Student: The target is an [Fe-S]-binding protein from Verrucomicrobiota: MTTPTTHSGSTGPKVGSEKLVKLSEAAASHLMGLLQKKEYPMGALKVSVVGGGCSGLQYQMELVPGAGPKDIVVESRGVRISVDPKSAVFISGSEVDFSTDLLKGGFRVTNPNARATCSCGDSFST

The starting binder is a nanobody, numbered sequentially along its chain: QVQLVESGGGLVQAGGSLRLACIASGRTSSTYSMAWFRQAPGKEREFVAAIRWYDGSTYYGESVKGRFTISRDNAKNTVYLQMNRLKPEDTAVYFCAASRLINPSAARPEYYDFWGQGTQVTVSS

Here is the predicted structure of the unmutated complex.
């Protein structure tokens, strides 16, 4: 029996799982508040990897009003994470955390694919 | 769209102080992290200071740490740079910038989306 569900022709983002990327409880809690302050009710944390930084690759994190149409979207602890397909290769298995530590405060990425990570946590090499 | 306007530049003797201001306007302008950069003639643009919008954390370039203080008044949509113990090496055009990024490594100028016109600071010996 074939299902009656058909493709609608939508170009919306693909759905990923927390195996791609996830949020700690602390990160998710802060992001919910920040998305509200940005007035982004359908918003997401966009995570990208670009060249640069002290170790050759750099995470970029941005609050966006919605996921891009070609992005992979992961829902983690009630918050959407949006990742472009190129960046997904670099960040697969990562966790985004938040810390109030004066020395290492802010949003940080723990990435199992990184061979080295800069002490600031924002740059890595593979 | 965010618009940024700097003020407070001028001529000052070495050892003196100045306070720069950057007024931000536009939709949700208070939800952007803000920074000061500077550029002397013939030099690359240099990071000076930044303040994150969501927790007020501040960051400083090594050459200004301990002498400069960035602060923000959200009621006025204004970011300040208090510059103390000024040196001739601090002479530059100072630019206010705003970033859509939320992570600390956003101290690099290419990650800032909006820029002011700059204000000249000249420190005489």
């Amino acid at each position: 029996m074939t299902t009656p569900t058909t493709h609608s022709g939508s170009t919306g983002p693909k759905v990923g799982s927390e195996k791609l990327v996830k949020l700690s409880e602390a990160a998710a809690s802060h992001l919910m508040g920040l998305l509200q302050k940005k007035e982004y009710p359908m918003g997401a944390l966009k995570v990208s990897v670009v060249g640069g930084g002290c170790s050759g690759l750099q995470y970029q994190m941005e609050l966006v009003p919605g996921a891009g149409p070609k992005d992979i979207v992961v829902e983690s602890r009630g918050v959407r994470i949006s990742v472009d397909p190129k960046s997904a290769v670099f960040i697969s298995g990562s966790e985004v955390d938040f810390s109030t530590d004066l020395l290492k405060g802010g949003f940080r990425v723990t990435n199992p694919n990184a061979r080295a990570t800069c002490s600031c946590g924002d740059s890595f090499s593979t | 769209q965010v618009q940024l306007v700097e003020s407070g530049g001028g001529l000052v003797q070495a050892g003196g102080s100045l306070r720069l201001a950057c007024i931000a306007s536009g939709r949700t302008s208070s939800t952007y992290s803000m920074a000061w950069f500077r550029q002397a003639p013939g030099k690359e643009r240099e990071f000076v200071a930044a303040i994150r919008w969501y927790d007020g954390s501040t960051y400083y370039g090594e050459s200004v740490k301990g002498r400069f203080t960035i602060s923000r008044d959200n009621a006025k949509n204004t970011v300040y740079l208090q510059m103390n113990r000024l040196k001739p090496e601090d002479t530059a055009v100072y630019f206010c910038a705003a970033s859509r990024l939320i992570n600390p490594s956003a101290a690099r100028p290419e990650y800032y989306d909006f820029w002011g016109q700059g204000t000249q600071v000249t420190v005489s010996s």

Every structure and effect here is predicted, and none is measured.

The binder's N103, in CDR3, hydrogen-bonds to the backbone of target Y59 and M61 and rests against M61. Does N103->F reduce binding?

Tutor: Yes, predicted binding falls sharply, and the mutant has no reliable placement on the target. A phenyl ring cannot make the amide's hydrogen bonds and may be too bulky so close to the backbone. The starting design remains the parent.

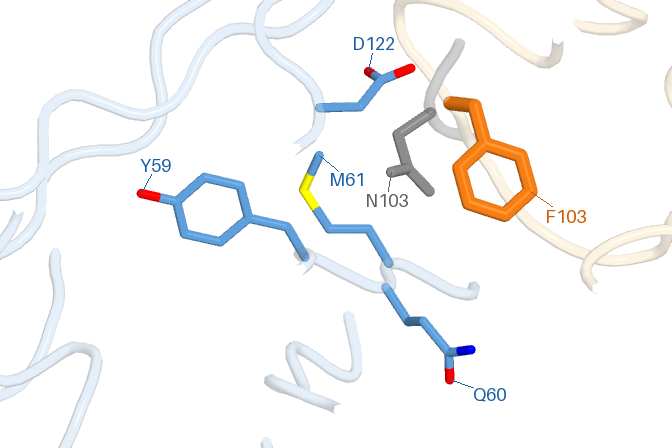
N103->F, with the old side chain gray, the new one orange, and target Y59, Q60, M61 and D122 blue. Here and below, any dashes link polar atoms that lie close in one sampled model; the text counts only contacts that most of the models share.

Student: Next door, I102 makes a backbone-to-backbone hydrogen bond with target M61 and nestles among M61, L63 and F107. Is I102->P a gain or a loss?

Tutor: Seemingly a large loss, with no convincing complex predicted. Proline lacks a backbone NH and constrains the loop, so it probably disrupts the pairing while filling less of this hydrophobic site.

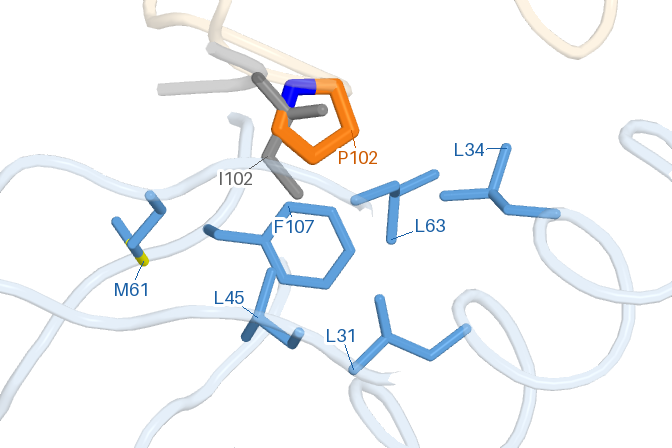
I102->P among target residues including M61, L63 and F107.

Student: Y54, in CDR2, lies against target L34, F98 and F107. What does Y54->N do to the strength of the complex?

Tutor: It greatly weakens the modelled complex, leaving the binder's position uncertain. Small, polar asparagine is presumably a poor replacement for a ring that covers a leucine and two phenylalanines.

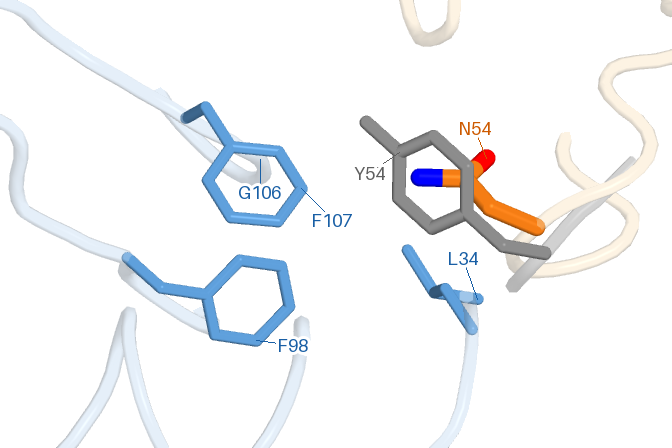
Y54->N beside target L34, F98, G106 and F107.

Student: Y32, in CDR1, only grazes target K38. Does Y32->F reduce binding?

Tutor: No, it increases predicted binding. F32 still just brushes K38, but binder Y54 gains contact with target G106, and binder N103 with target Q60. Removing the hydroxyl may let the loops settle differently, though the local contacts don't explain the gain. This mutant becomes the parent.

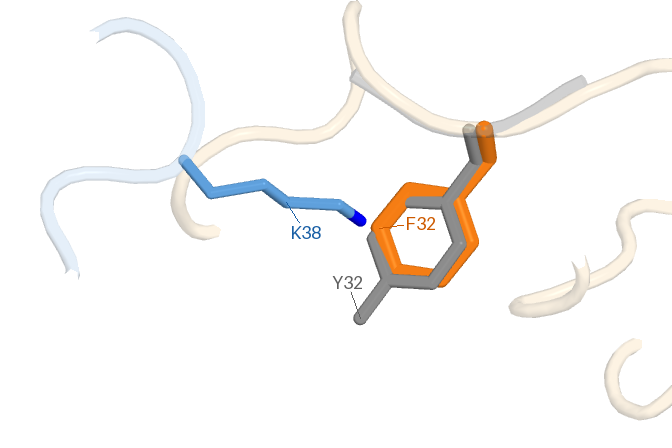
Y32->F near target K38.

Student: R100, in CDR3, leans on target E62. Is R100->I a gain or a loss, in your view?

Tutor: A predicted loss, so R100 stays. Isoleucine still touches E62, but a positive side chain probably suits that acidic neighbour better, even without a salt bridge.

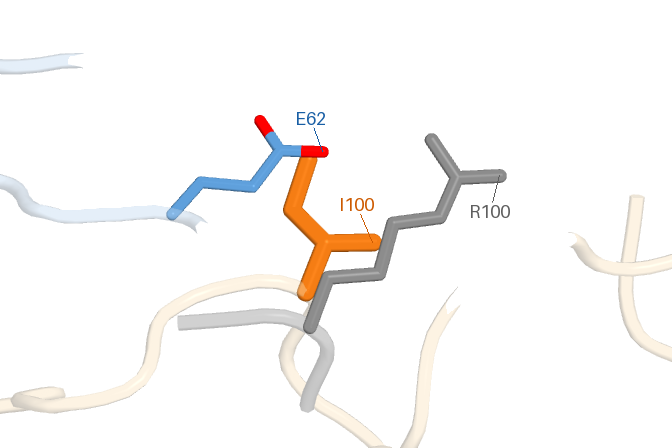
R100->I beside target E62.

Student: Back to binder I102, which pairs with the backbone of target M61 and touches M61, L63 and F107. What does I102->T do to the complex?

Tutor: It is predicted to weaken it severely, and no dependable arrangement emerges. Threonine keeps the backbone NH, so the likely trouble is a smaller, polar side chain in greasy surroundings.

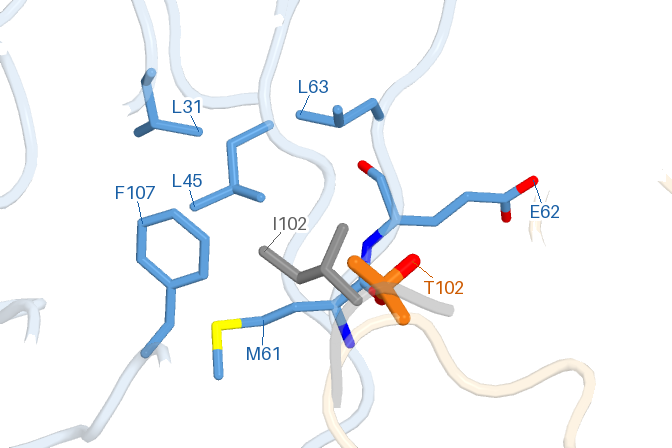
I102->T among target residues including L45, M61, L63 and F107.

Student: In the parent, Y54 touches target L34, F98, G106 and F107 and hydrogen-bonds to the F107 backbone. Does Y54->F reduce binding?

Tutor: Yes, computed binding drops steeply. F54 keeps L34 and F98 but loses G106 and F107, including the hydrogen bond, and the binder shifts. That suggests the hydroxyl anchors the ring in this patch.

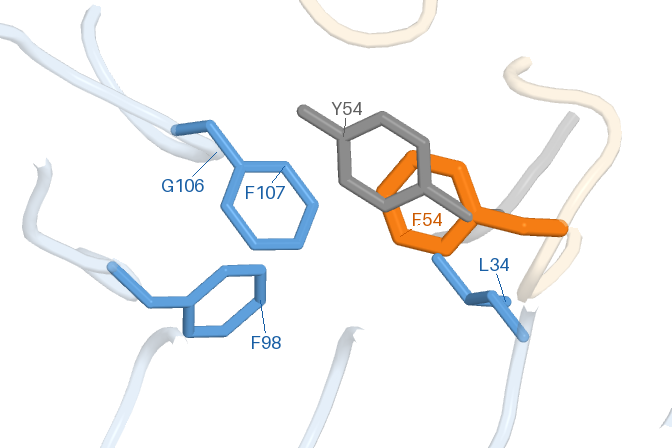
Y54->F with target L34, F98, G106 and F107.

Student: Is I102->L, at the binder position that meets target M61, L63 and F107, a gain or a loss?

Tutor: A predicted gain. L102 keeps those contacts and the backbone bond, and its different branching may fit the site better. Binder W53 gains contact with target K38, while binder N103 leaves target Q60 and trades its hydrogen bonds to Y59 and M61 for one to the F107 backbone. The parent now carries Y32->F + I102->L.

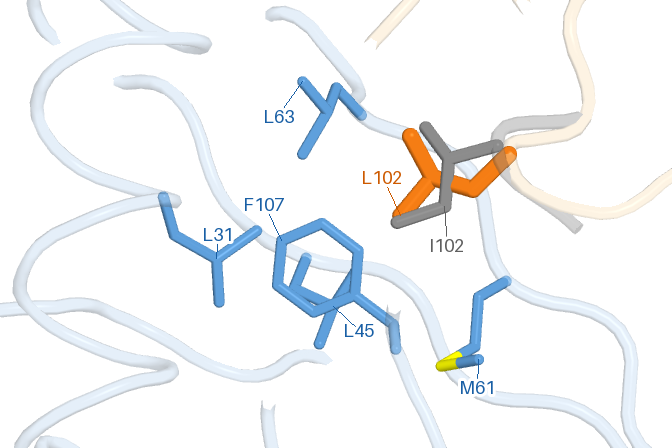
I102->L amid target L31, L45, M61, L63 and F107.

Student: Y111, in CDR3, hydrogen-bonds to target Q58. What does Y111->G do to the strength of the complex?

Tutor: It weakens it greatly in the prediction. Glycine makes no lasting contact, the binder moves, and the salt bridge from binder R27 to target E39 disappears. Tyrosine probably braces CDR3 as well as supplying a hydrogen bond.

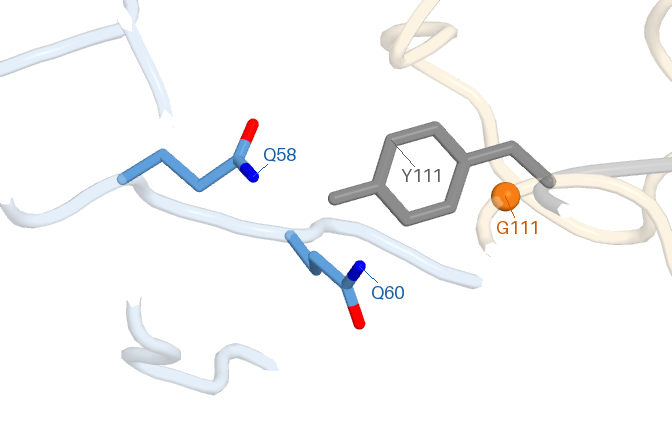
Y111->G near target Q58 and Q60.

Student: Binder Y54 still spans target L34, F98, G106 and F107, with its bond to the F107 backbone. Does Y54->V reduce binding?

Tutor: Yes, heavily, and the prediction offers no trustworthy binding position. Valine is hydrophobic but short. Taken with asparagine and phenylalanine, it suggests that this site needs both tyrosine's ring and its hydroxyl.

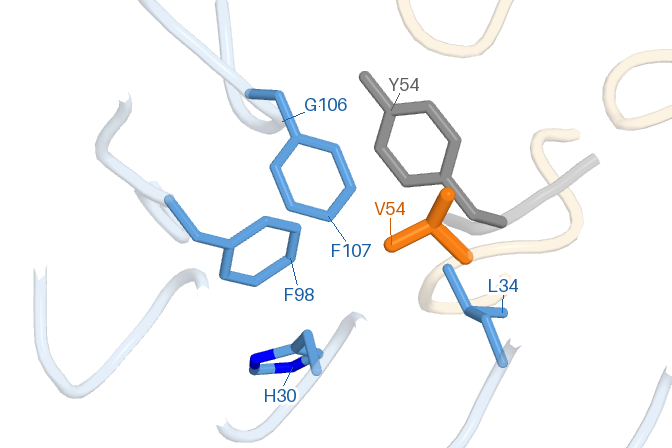
Y54->V with target H30, L34, F98, G106 and F107.

Student: T31, in CDR1, touches target K37 and K38, and hydrogen-bonds to K38 through both backbone and side chain. Is T31->E a gain or a loss?

Tutor: A large predicted loss. E31 scarcely reaches K38, and binder R27 loses its salt bridge to target E39. Although the charge complements the lysines, glutamate is probably too long to reproduce threonine's close hydrogen bonding.

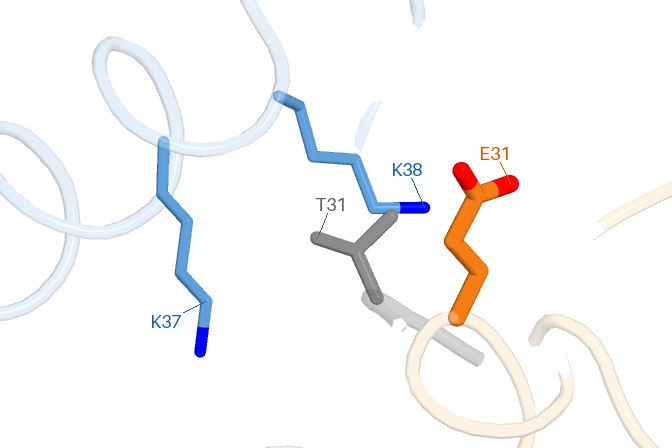
T31->E beside target K37 and K38.

Student: What does T31->I do to the complex, replacing that same threonine held against target K37 and K38?

Tutor: It is expected to weaken it greatly. I31 has no stable contact with the target. Binder S29 and F32 engage K38 instead, while R27 and T28 lose target E39. Isoleucine branches like threonine but is larger and lacks the hydroxyl, so a small hydrogen-bonding residue seems to matter here.

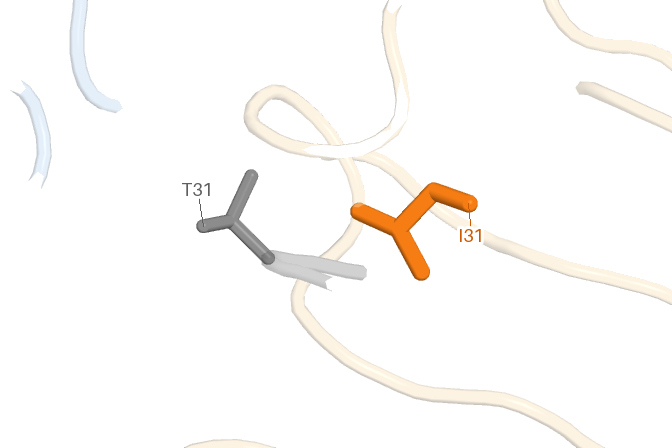
T31->I, with the old binder laid onto the new pose and no target residue near enough to draw.

Student: D55, in CDR2, makes only glancing contact with target G105 and G106. Does D55->E reduce binding?

Tutor: Yes, predicted binding is far lower. E55 settles against G105, but over in CDR1, R27 and T28 lose target E39 and T31 loses target K37. The charge is unchanged, so the added length may be nudging the binder out of place.

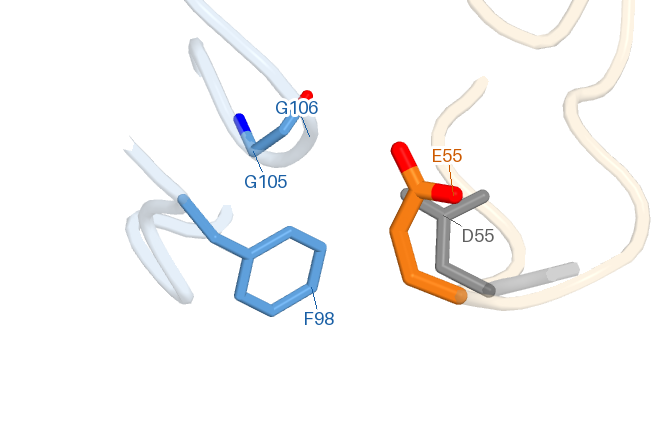
D55->E near target F98, G105 and G106.

Student: And is D55->L, at that same light contact with target G105 and G106, a gain or a loss?

Tutor: Seemingly a large loss in computed binding. L55 touches target F98 and G105, while binder R52 gives up its hydrogen bond to the G105 backbone and forms a salt bridge with target D122. Both substitutions at 55 add local contact yet fare worse, so compact aspartate may simply suit this spot better.

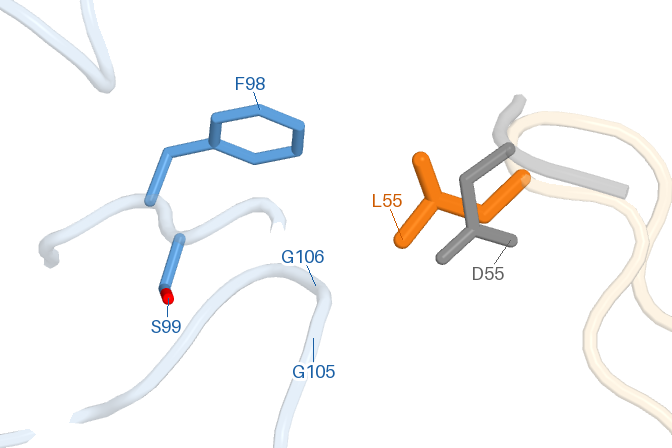
D55->L near target F98, S99, G105 and G106.

Student: L101, in CDR3, rests on target Q60. What does L101->F do to the strength of the complex?

Tutor: It weakens the modelled complex substantially. F101 reaches target E62 as well as Q60, but the binder shifts. Its S105 picks up target C120 and D122, while its W53 loses target K37 and K38. Making room for the ring probably pulls the other loops off their contacts.

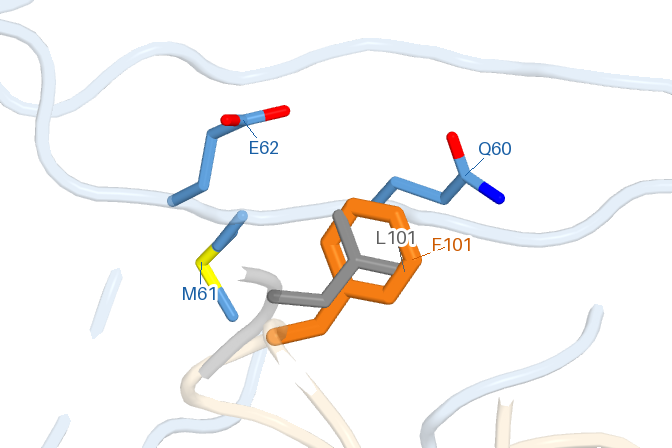
L101->F beside target Q60, M61 and E62.

Student: Which design comes out best overall?

Tutor: The one carrying Y32->F + I102->L, which is predicted to bind far better than the start and has a confidently modelled interface. Its sequence is: QVQLVESGGGLVQAGGSLRLACIASGRTSSTFSMAWFRQAPGKEREFVAAIRWYDGSTYYGESVKGRFTISRDNAKNTVYLQMNRLKPEDTAVYFCAASRLLNPSAARPEYYDFWGQGTQVTVSS

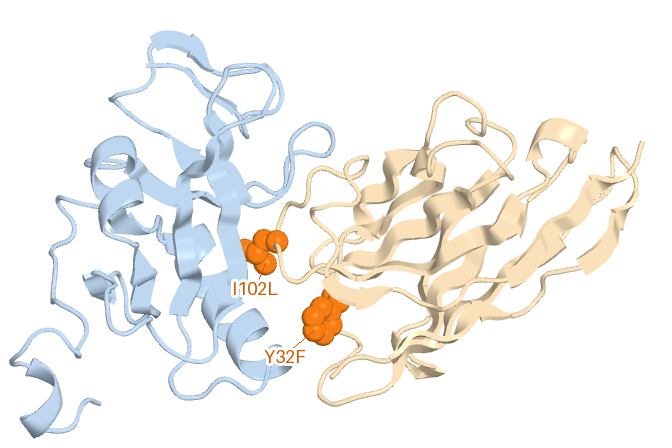
The whole final complex, with the target pale blue, the binder pale orange, and the side chains from Y32->F + I102->L as orange spheres.

Student: What does this target want from a binder?

Tutor: The predictions favor hydrophobic packing held in place by hydrogen bonds to the target's backbone. At binder position 54 that means tyrosine, covering target L34, F98 and F107 and bonding to the F107 backbone. At 102 it means an aliphatic residue, preferably leucine, that sits among target M61, L63 and F107 and leaves its backbone free to pair with M61.

Around that core, they favor binder N103 for a further bond to the target's backbone, T31 against target K38, Y111 bonded to target Q58, and R100 beside target E62. Phenylalanine is preferred to tyrosine at 32, though it hardly meets the target. Binder R27, R52 and W53 also make contacts, but no mutant tests them directly.

The predictions argue against proline or threonine at 102, against giving up the hydroxyl-bearing residues at 31, 54 and 111, and against extra bulk at 55, 101 or 103. A new local contact seems to be worth little here if it displaces the contacts the other loops already make.